# Interface swaps in a nanobody against a halobacterial UspA domain

The target was a UspA domain-containing protein from Halobacteria.

Target sequence: MVEHVLVPFDGSPLSENALEFACEVFGSQTITVLYVVDSHTDETAASGWGDHPSEWEDWLEDRRDHAEDLFSSARTIADDHDVSLQTGVAVGRVAEMILEAAAEYGADHIVVGTHGRSHLQEFVLGSVPESLVRQSEIPVTTVR

Starting nanobody, numbered sequentially along the chain: EVQLVESGGGLVQAGGSLRLSCVASGISNTLYFYAWYRQPPGNERDWVATILGDSIYYADSVKGRFTVSRDNAKNTLYLQMNSLEPEDTATYYCWDPWNRIWGQGTLVTVSS

In silico complex, binder last:
């Protein structure tokens, strides 16, 4: 039934927990780790790019280096479960890009970390997992 | 293996329009992060436009005349070029800056 799982990953403990869960439960399936670059912090680099793109190239190299560190960490987690990962990058608003990537990659399940036990007796979703649960057309598993 | 393939180039009269397409062969692992460049005959590649997330940035020389769009269902990036001028004559390339993948280019010739 589940054949391709998308795991948003930013290196936080929440995203690490989500990836560990995905590897443990869906390790025989395709797992894609998605890094989303926040577009509003990156628009400044692009605006300086008009006739002289060197600042954009520096920004890009910095983002690629960061993504390599993130994906290396994700692979270390997956290696502990004997899972091979695929990776993806999207630029934009995080929740929107997760949903767009799910459609583009043909994912049929999303696994995302959440603050499930903050504030004691209530289930608490952050803005991204909350948006995904409300808007996703495919199953979403939230991991605490 | 991912390749970028441009199409839609050709000969057009000044004032005319063309729409270029850029299609990834296979499933691209980079979303909403692409650029268009062009290389006029005998010159270096010049930046035309960049998609960066929800934002699209244009070189001053094409602003208001060129529009970038994306068809997610077809995994295709478009460059709509209107009010073409002879100085727009160039080979047009799409570029995935994340994976450092260039397309093969498509030639646009704008005659007087």
């Amino acid at each position: 039934m589940v054949e391709h799982v998308l795991v948003p990953f930013d290196g936080s403990p929440l995203s690490e927990n989500a990836l560990e869960f995905a590897c443990e439960v869906f390790g025989s399936q395709t797992i894609t780790v998605l890094y989303v670059v926040d577009s509003h912090t990156d628009e400044t680099a692009a605006s300086g790019w008009g006739d002289h793109p060197s600042e954009w190239e520096d920004w890009l190299e910095d983002r690629r280096d960061h993504a390599e560190d993130l994906f290396s960490s994700a692979r270390t987690i997956a290696d502990d479960h004997d899972v091979s990962l695929q990776t993806g990058v999207a630029v934009g608003r995080v929740a929107e890009m997760i949903l767009e990537a799910a459609a583009e990659y043909g994912a049929d399940h999303i696994v995302v970390g959440t603050h499930g036990r903050s504030h004691l007796q209530e289930f608490v979703l952050g803005s991204v997992p909350e948006s995904l649960v409300r808007q996703s057309e495919i199953p979403v598993t939230t991991v605490r | 293996e991912v390749q970028l393939v441009e199409s839609g180039g050709g000969l057009v009269q000044a004032g005319g329009s063309l729409r270029l397409s850029c299609v990834a062969s296979g499933i691209s692992n980079t979303l909403y992060f692409y650029a268009w460049y062009r290389q006029p005959p005998g010159n270096e590649r010049d930046w035309v436009a960049t998609i960066l997330g929800d934002s699209i940035y244009y070189a001053d020389s094409v602003k208001g005349r060129f529009t970038v769009s994306r068809d997610n269902a077809k995994n295709t990036l478009y460059l709509q070029m209107n009010s073409l001028e002879p100085e727009d004559t160039a080979t047009y390339y799409c570029w995935d800056p994340w994976n450092r993948i260039w397309g093969q280019g498509t030639l646009v010739t704008v005659s007087s």

All structures and binding outcomes described here were computed, and none was measured experimentally.

## 1. S28->D, F33->S and L52->F

With S28->D and F33->S in the binder's CDR1 and L52->F in CDR2, predicted affinity decreased. F33 had lain against target W56, W59, L60 and V91, whereas serine only grazed W56. F52 reached more target surface, including W49, but apparently could not compensate. D28, like the serine before it, stayed peripheral.

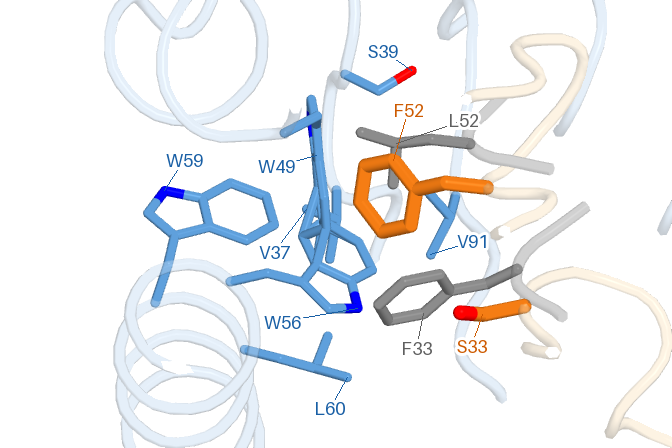
L52->F and F33->S near target W49, W56, W59 and V91, with old side chains gray, new ones orange and target residues blue. These views use one predicted model apiece and draw its polar contacts as dashes; the discussion ignores those that don't recur across predictions.

## 2. S28->G, T50->I and L52->P

Combining S28->G with the CDR2 swaps T50->I and L52->P left predicted binding essentially unchanged. I50 added target W49 to its contact with W56, while P52 kept V91 and traded W59 for W49. G28 still only brushed target Y105. Hydrophobic contact seemed to have been merely redistributed.

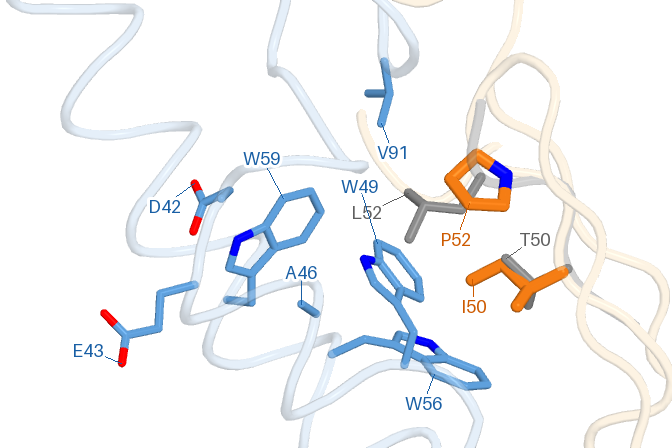
L52->P and T50->I beside target W49, W56, W59 and V91.

## 3. Y32->W, G53->A and R100->S

Y32->W, G53->A and the CDR3 swap R100->S performed on a par with the starting design in silico. Tryptophan lost the tyrosine's packing against target M97 and its hydrogen bond to E100, while A53 settled against V91. S100 gave up a salt bridge to target E61 but replaced a like-charge approach to R64 with a hydrogen bond. Gains and losses may have cancelled.

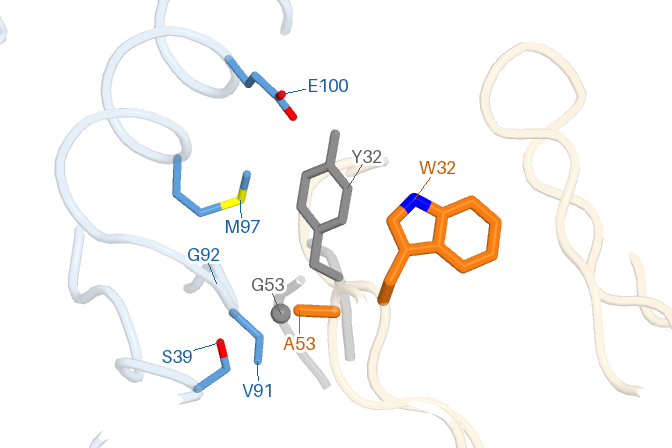
Y32->W and G53->A near target V91, M97 and E100.

## 4. Y32->I, F33->N and G53->R

Predicted binding was weaker with Y32->I, F33->N and G53->R. The swaps removed aromatic rings that had met target M97 and the W56 patch, and introduced a long, charged side chain beside V91. The complex could not be modelled reliably, so the new contacts were unknown and the starting sequence remained the working design.

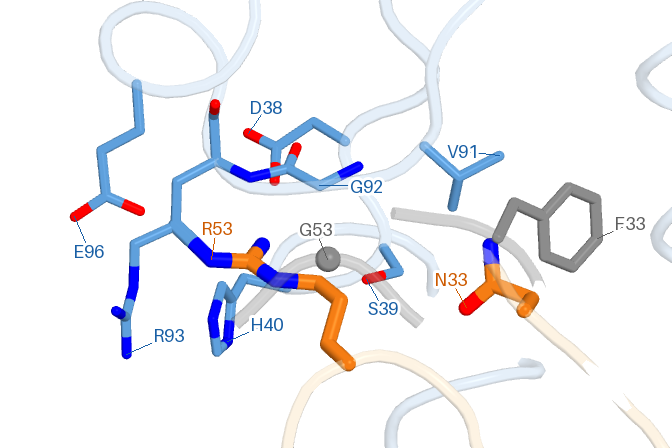
F33->N and G53->R with target S39, V91, G92 and R93.

## 5. T30->V and P97->V

The pair T30->V in CDR1 and P97->V in CDR3 was predicted to boost binding. Replacing the threonine hydroxyl with a methyl group turned a glancing contact with target V89 into packing, plausibly a better match for that nonpolar residue. Position 97 moved from target W56 to W49, while binder L52 gained W56 and binder D54 formed a salt bridge with R93. Both swaps entered the working design, their separate contributions unresolved.

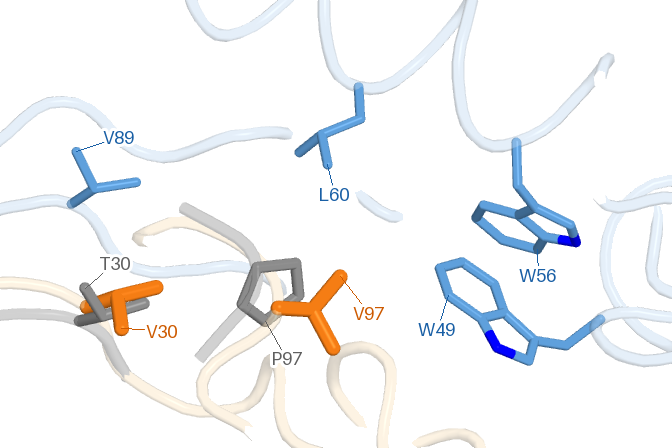
P97->V and T30->V among target W49, W56, L60 and V89.

## 6. L31->F, L52->V and G53->A

The design carrying L31->F, L52->V and G53->A came out behind in the prediction. L31 had formed backbone hydrogen bonds with target V89 and V91 while packing against A90, A101, E104 and Y105. Phenylalanine kept the helix contacts but lost the strand, perhaps because its ring was too bulky. V52 exchanged target W56 and W59 for W49, and A53 remained marginal.

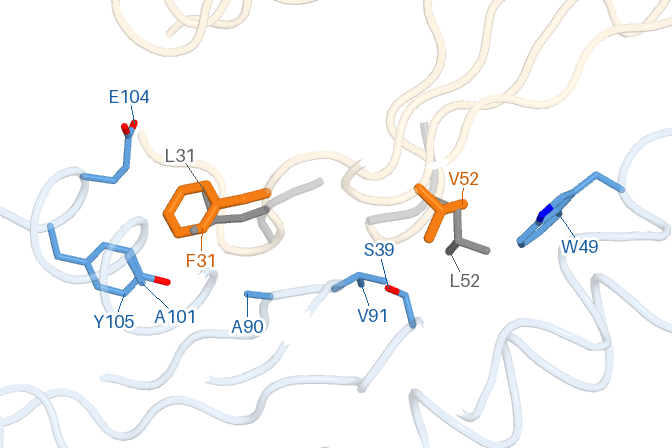
L31->F and L52->V near target W49, A90, V91 and Y105.

## 7. G53->A and V97->S

With G53->A and V97->S, predicted affinity decreased sharply. Serine lost the valine's contact with target W49 and only skimmed W56 and L60, while A53 pressed against V91. The nanobody shifted, and binder N29 and L31 lost their backbone hydrogen bonds to target V89. This repositioning may have mattered more than either side chain alone.

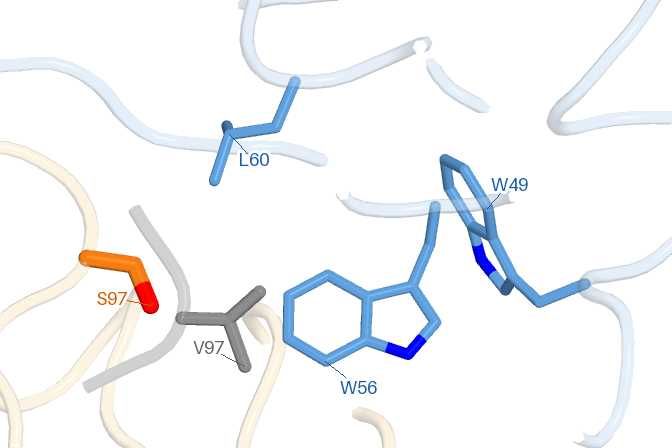
V97->S beside target W49, W56 and L60.

## 8. L52->V and V97->S

Pairing L52->V with V97->S underperformed the working design in silico. V52 retained the leucine's partners and added target W49, and S97 moved from W49 to W56. The nanobody again shifted and lost its backbone pairing with target V89, which new packing by binder Y32 and F33 along that strand apparently did not offset.

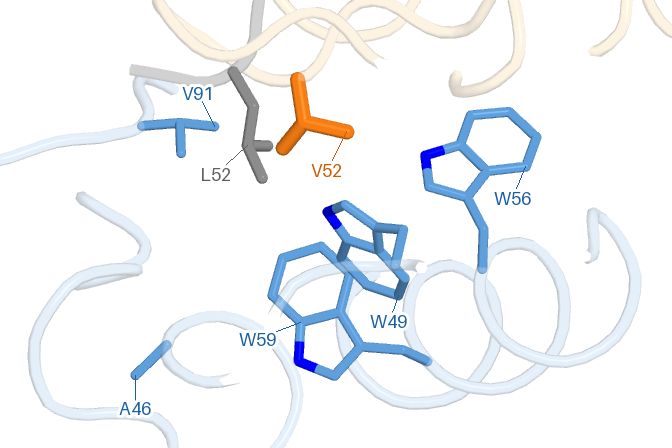
L52->V among target W49, W56, W59 and V91.

## 9. F33->V and G53->A

F33->V together with G53->A was predicted to diminish binding. The phenylalanine had spanned target W49, W59 and V91, but valine reached only V91, and A53 added little. Binder V97 also lost target W49. In this setting, the smaller side chain probably left the tryptophans less well covered.

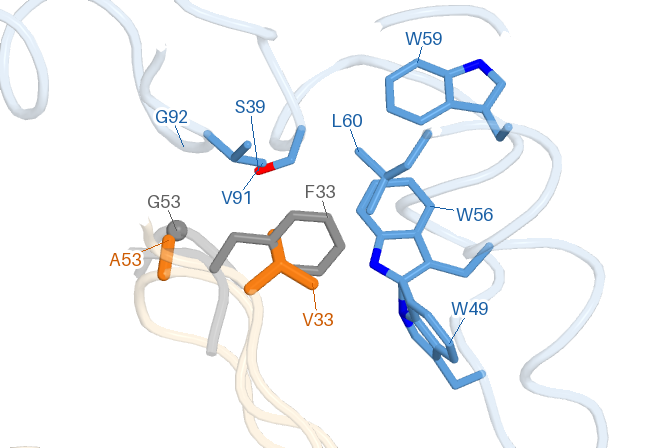
F33->V and G53->A near target W49, W59, V91 and G92.

## 10. N29->V and L52->V

Predicted binding held roughly steady with N29->V in CDR1 and L52->V. Position 29 lost its backbone hydrogen bond to target V89 and made no lasting contact, while V52 kept only V91. The nanobody shifted so that binder V30 and L31 lay against target E100 and binder Y32 hydrogen-bonded to the V89 backbone. The original strand pairing thus appeared replaceable.

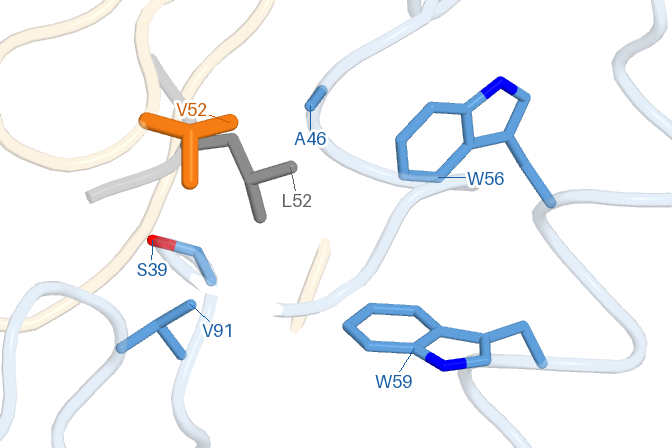
L52->V with target W56, W59 and V91.

## 11. N29->L, Y32->N and G53->S

N29->L, Y32->N and G53->S likewise made no clear difference to predicted affinity. L29 disengaged from target V89, N32 gave up packing against M97 and E100, and S53 stayed at the margin. Binder V30 and L31 again moved onto target E100, and binder S28 met E104, possibly balancing those losses.

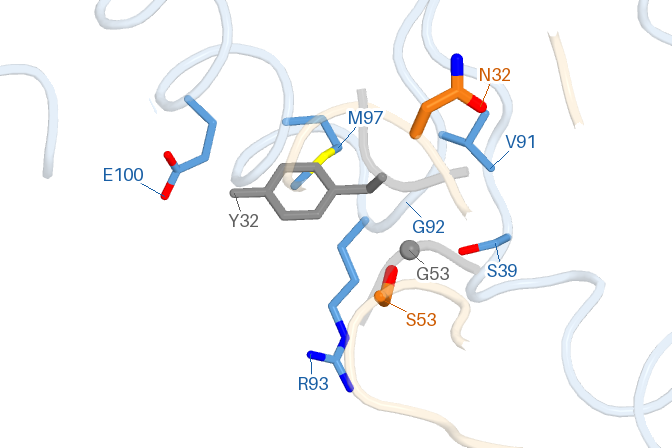
G53->S and Y32->N near target V91, R93, M97 and E100.

## 12. N29->V, F33->V and L52->V

Predicted affinity increased with N29->V, F33->V and L52->V, and all three were carried into the working design. V29 made no stable contact, while V33 and V52 left the target tryptophans and converged on V91. The nanobody shifted, bringing binder V30 and L31 against target E100 and binder V97 against W56.

Only F33->V distinguished this sequence from design 10, so it was beneficial in this background, although it had accompanied a loss in design 9. The smaller residue may have let the repositioned loops seat more closely.

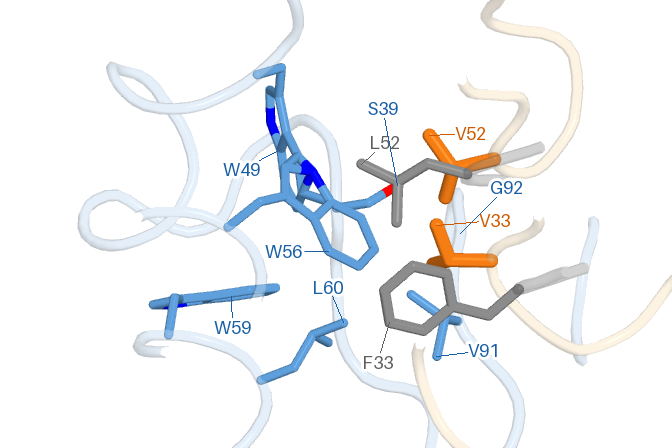
L52->V and F33->V near target W49, W56, W59 and V91.

## 13. S28->P and V97->S

S28->P with V97->S finished level with the new working design in the prediction. P28 made firmer contact with target E104. S97 lost packing against target W56 and L60, but kept the backbone hydrogen bond to R64 and gained a hydrogen bond to E57. That polar partner, not seen in designs 7 and 8, may explain why serine was tolerated here.

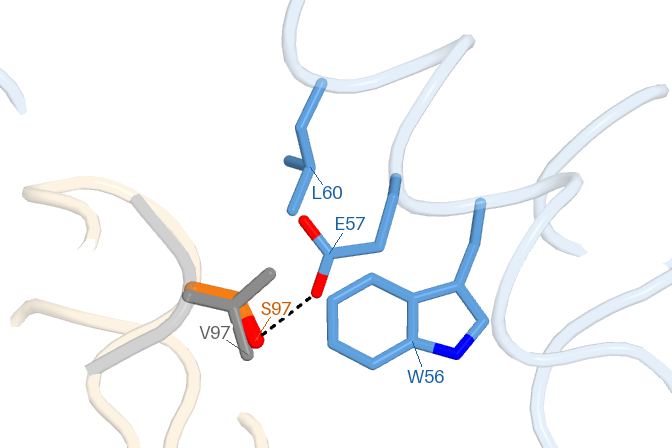
V97->S beside target W56, E57 and L60.

## 14. L31->I, Y57->S and R100->T

Predicted binding was much weaker after L31->I, the CDR2 swap Y57->S and R100->T. Isoleucine, which branches closer to the backbone, kept the hydrogen bond to target V91 but no longer reached A101 or E104. S57 lost the tyrosine's packing against target W49, and T100 lost salt bridges to E57 and E61. Any of these losses could have contributed.

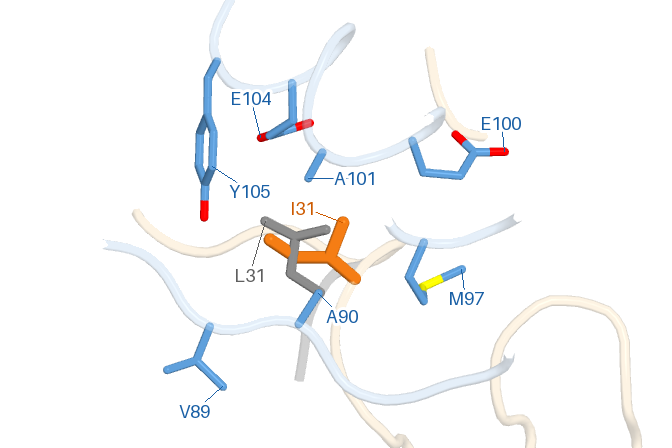
L31->I among target A90, E100, A101, E104 and Y105.

## 15. L31->T, G53->S and R100->F

The combination of L31->T, G53->S and R100->F fell far behind in the prediction. The smaller, more polar T31 held target A90 and the V91 backbone but lost the helix from E100 to Y105. F100 could not replace the arginine's salt bridges and found no stable partner. New packing of S53 against target G92 was apparently little compensation.

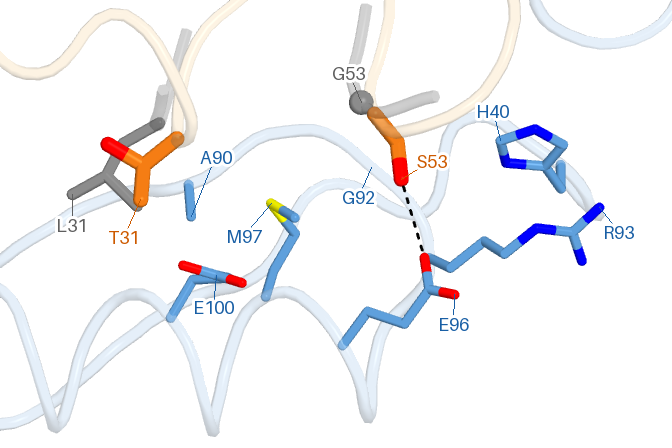
L31->T and G53->S near target A90, G92, M97 and E100.

## 16. V97->Y, W98->L and R100->K

The CDR3 swaps V97->Y, W98->L and R100->K underperformed in silico. W98 had contacted target V37, L60, R63, R64, V89 and V91, whereas leucine reached only R64 and V89, probably underfilling the site. Y97 added packing against target E57, but positions 97 and 98 both lost their backbone hydrogen bonds to R64. K100 retained the salt bridge to E61 but not to E57.

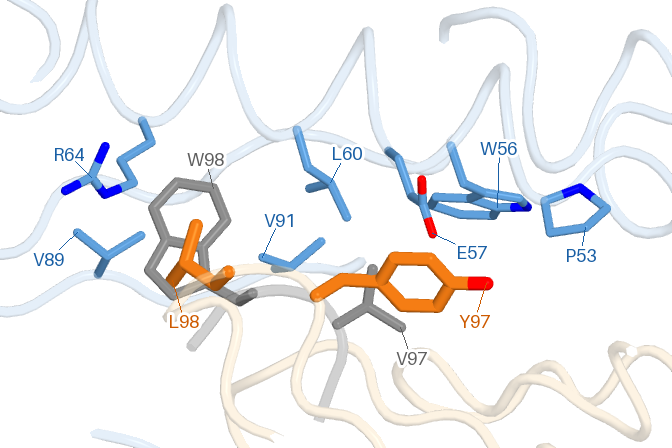
W98->L and V97->Y among target W56, L60, R64 and V89.

## What the target favored

Design 12 was the best overall, carrying N29->V, T30->V, F33->V, L52->V and P97->V. Its predicted binding was far stronger than that of the starting nanobody, and its interface was modelled with moderate confidence.

Final sequence: EVQLVESGGGLVQAGGSLRLSCVASGISVVLYVYAWYRQPPGNERDWVATIVGDSIYYADSVKGRFTVSRDNAKNTLYLQMNSLEPEDTATYYCWDVWNRIWGQGTLVTVSS

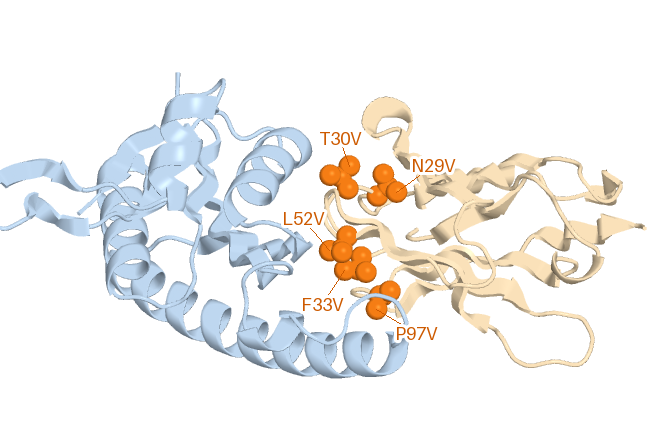
The final complex, with the target pale blue, the binder pale orange and side chains that differ from the start as orange spheres.

The predictions favored leucine at binder position 31, packed between target A90 and the E100 to Y105 helix, with its backbone bonded to V91. They also favored tryptophan at 98, spanning the strand and the helix bearing L60 and R64. Arginine at 100 paired with target E57 and E61, and tyrosine at 57 covered W49. Compact valines suited positions 30 and 97, and suited 33 and 52 around target V91 when introduced together with V29. Positions 28, 29 and 32 appeared more permissive.

On these predictions, the changes to avoid were replacing L31, shrinking W98 or Y57, placing polar residues at 33 and removing the charge at 100 once it engaged both glutamates. Because swaps were made in groups, these preferences remained inferences, and position 33 showed that they could depend on the surrounding residues.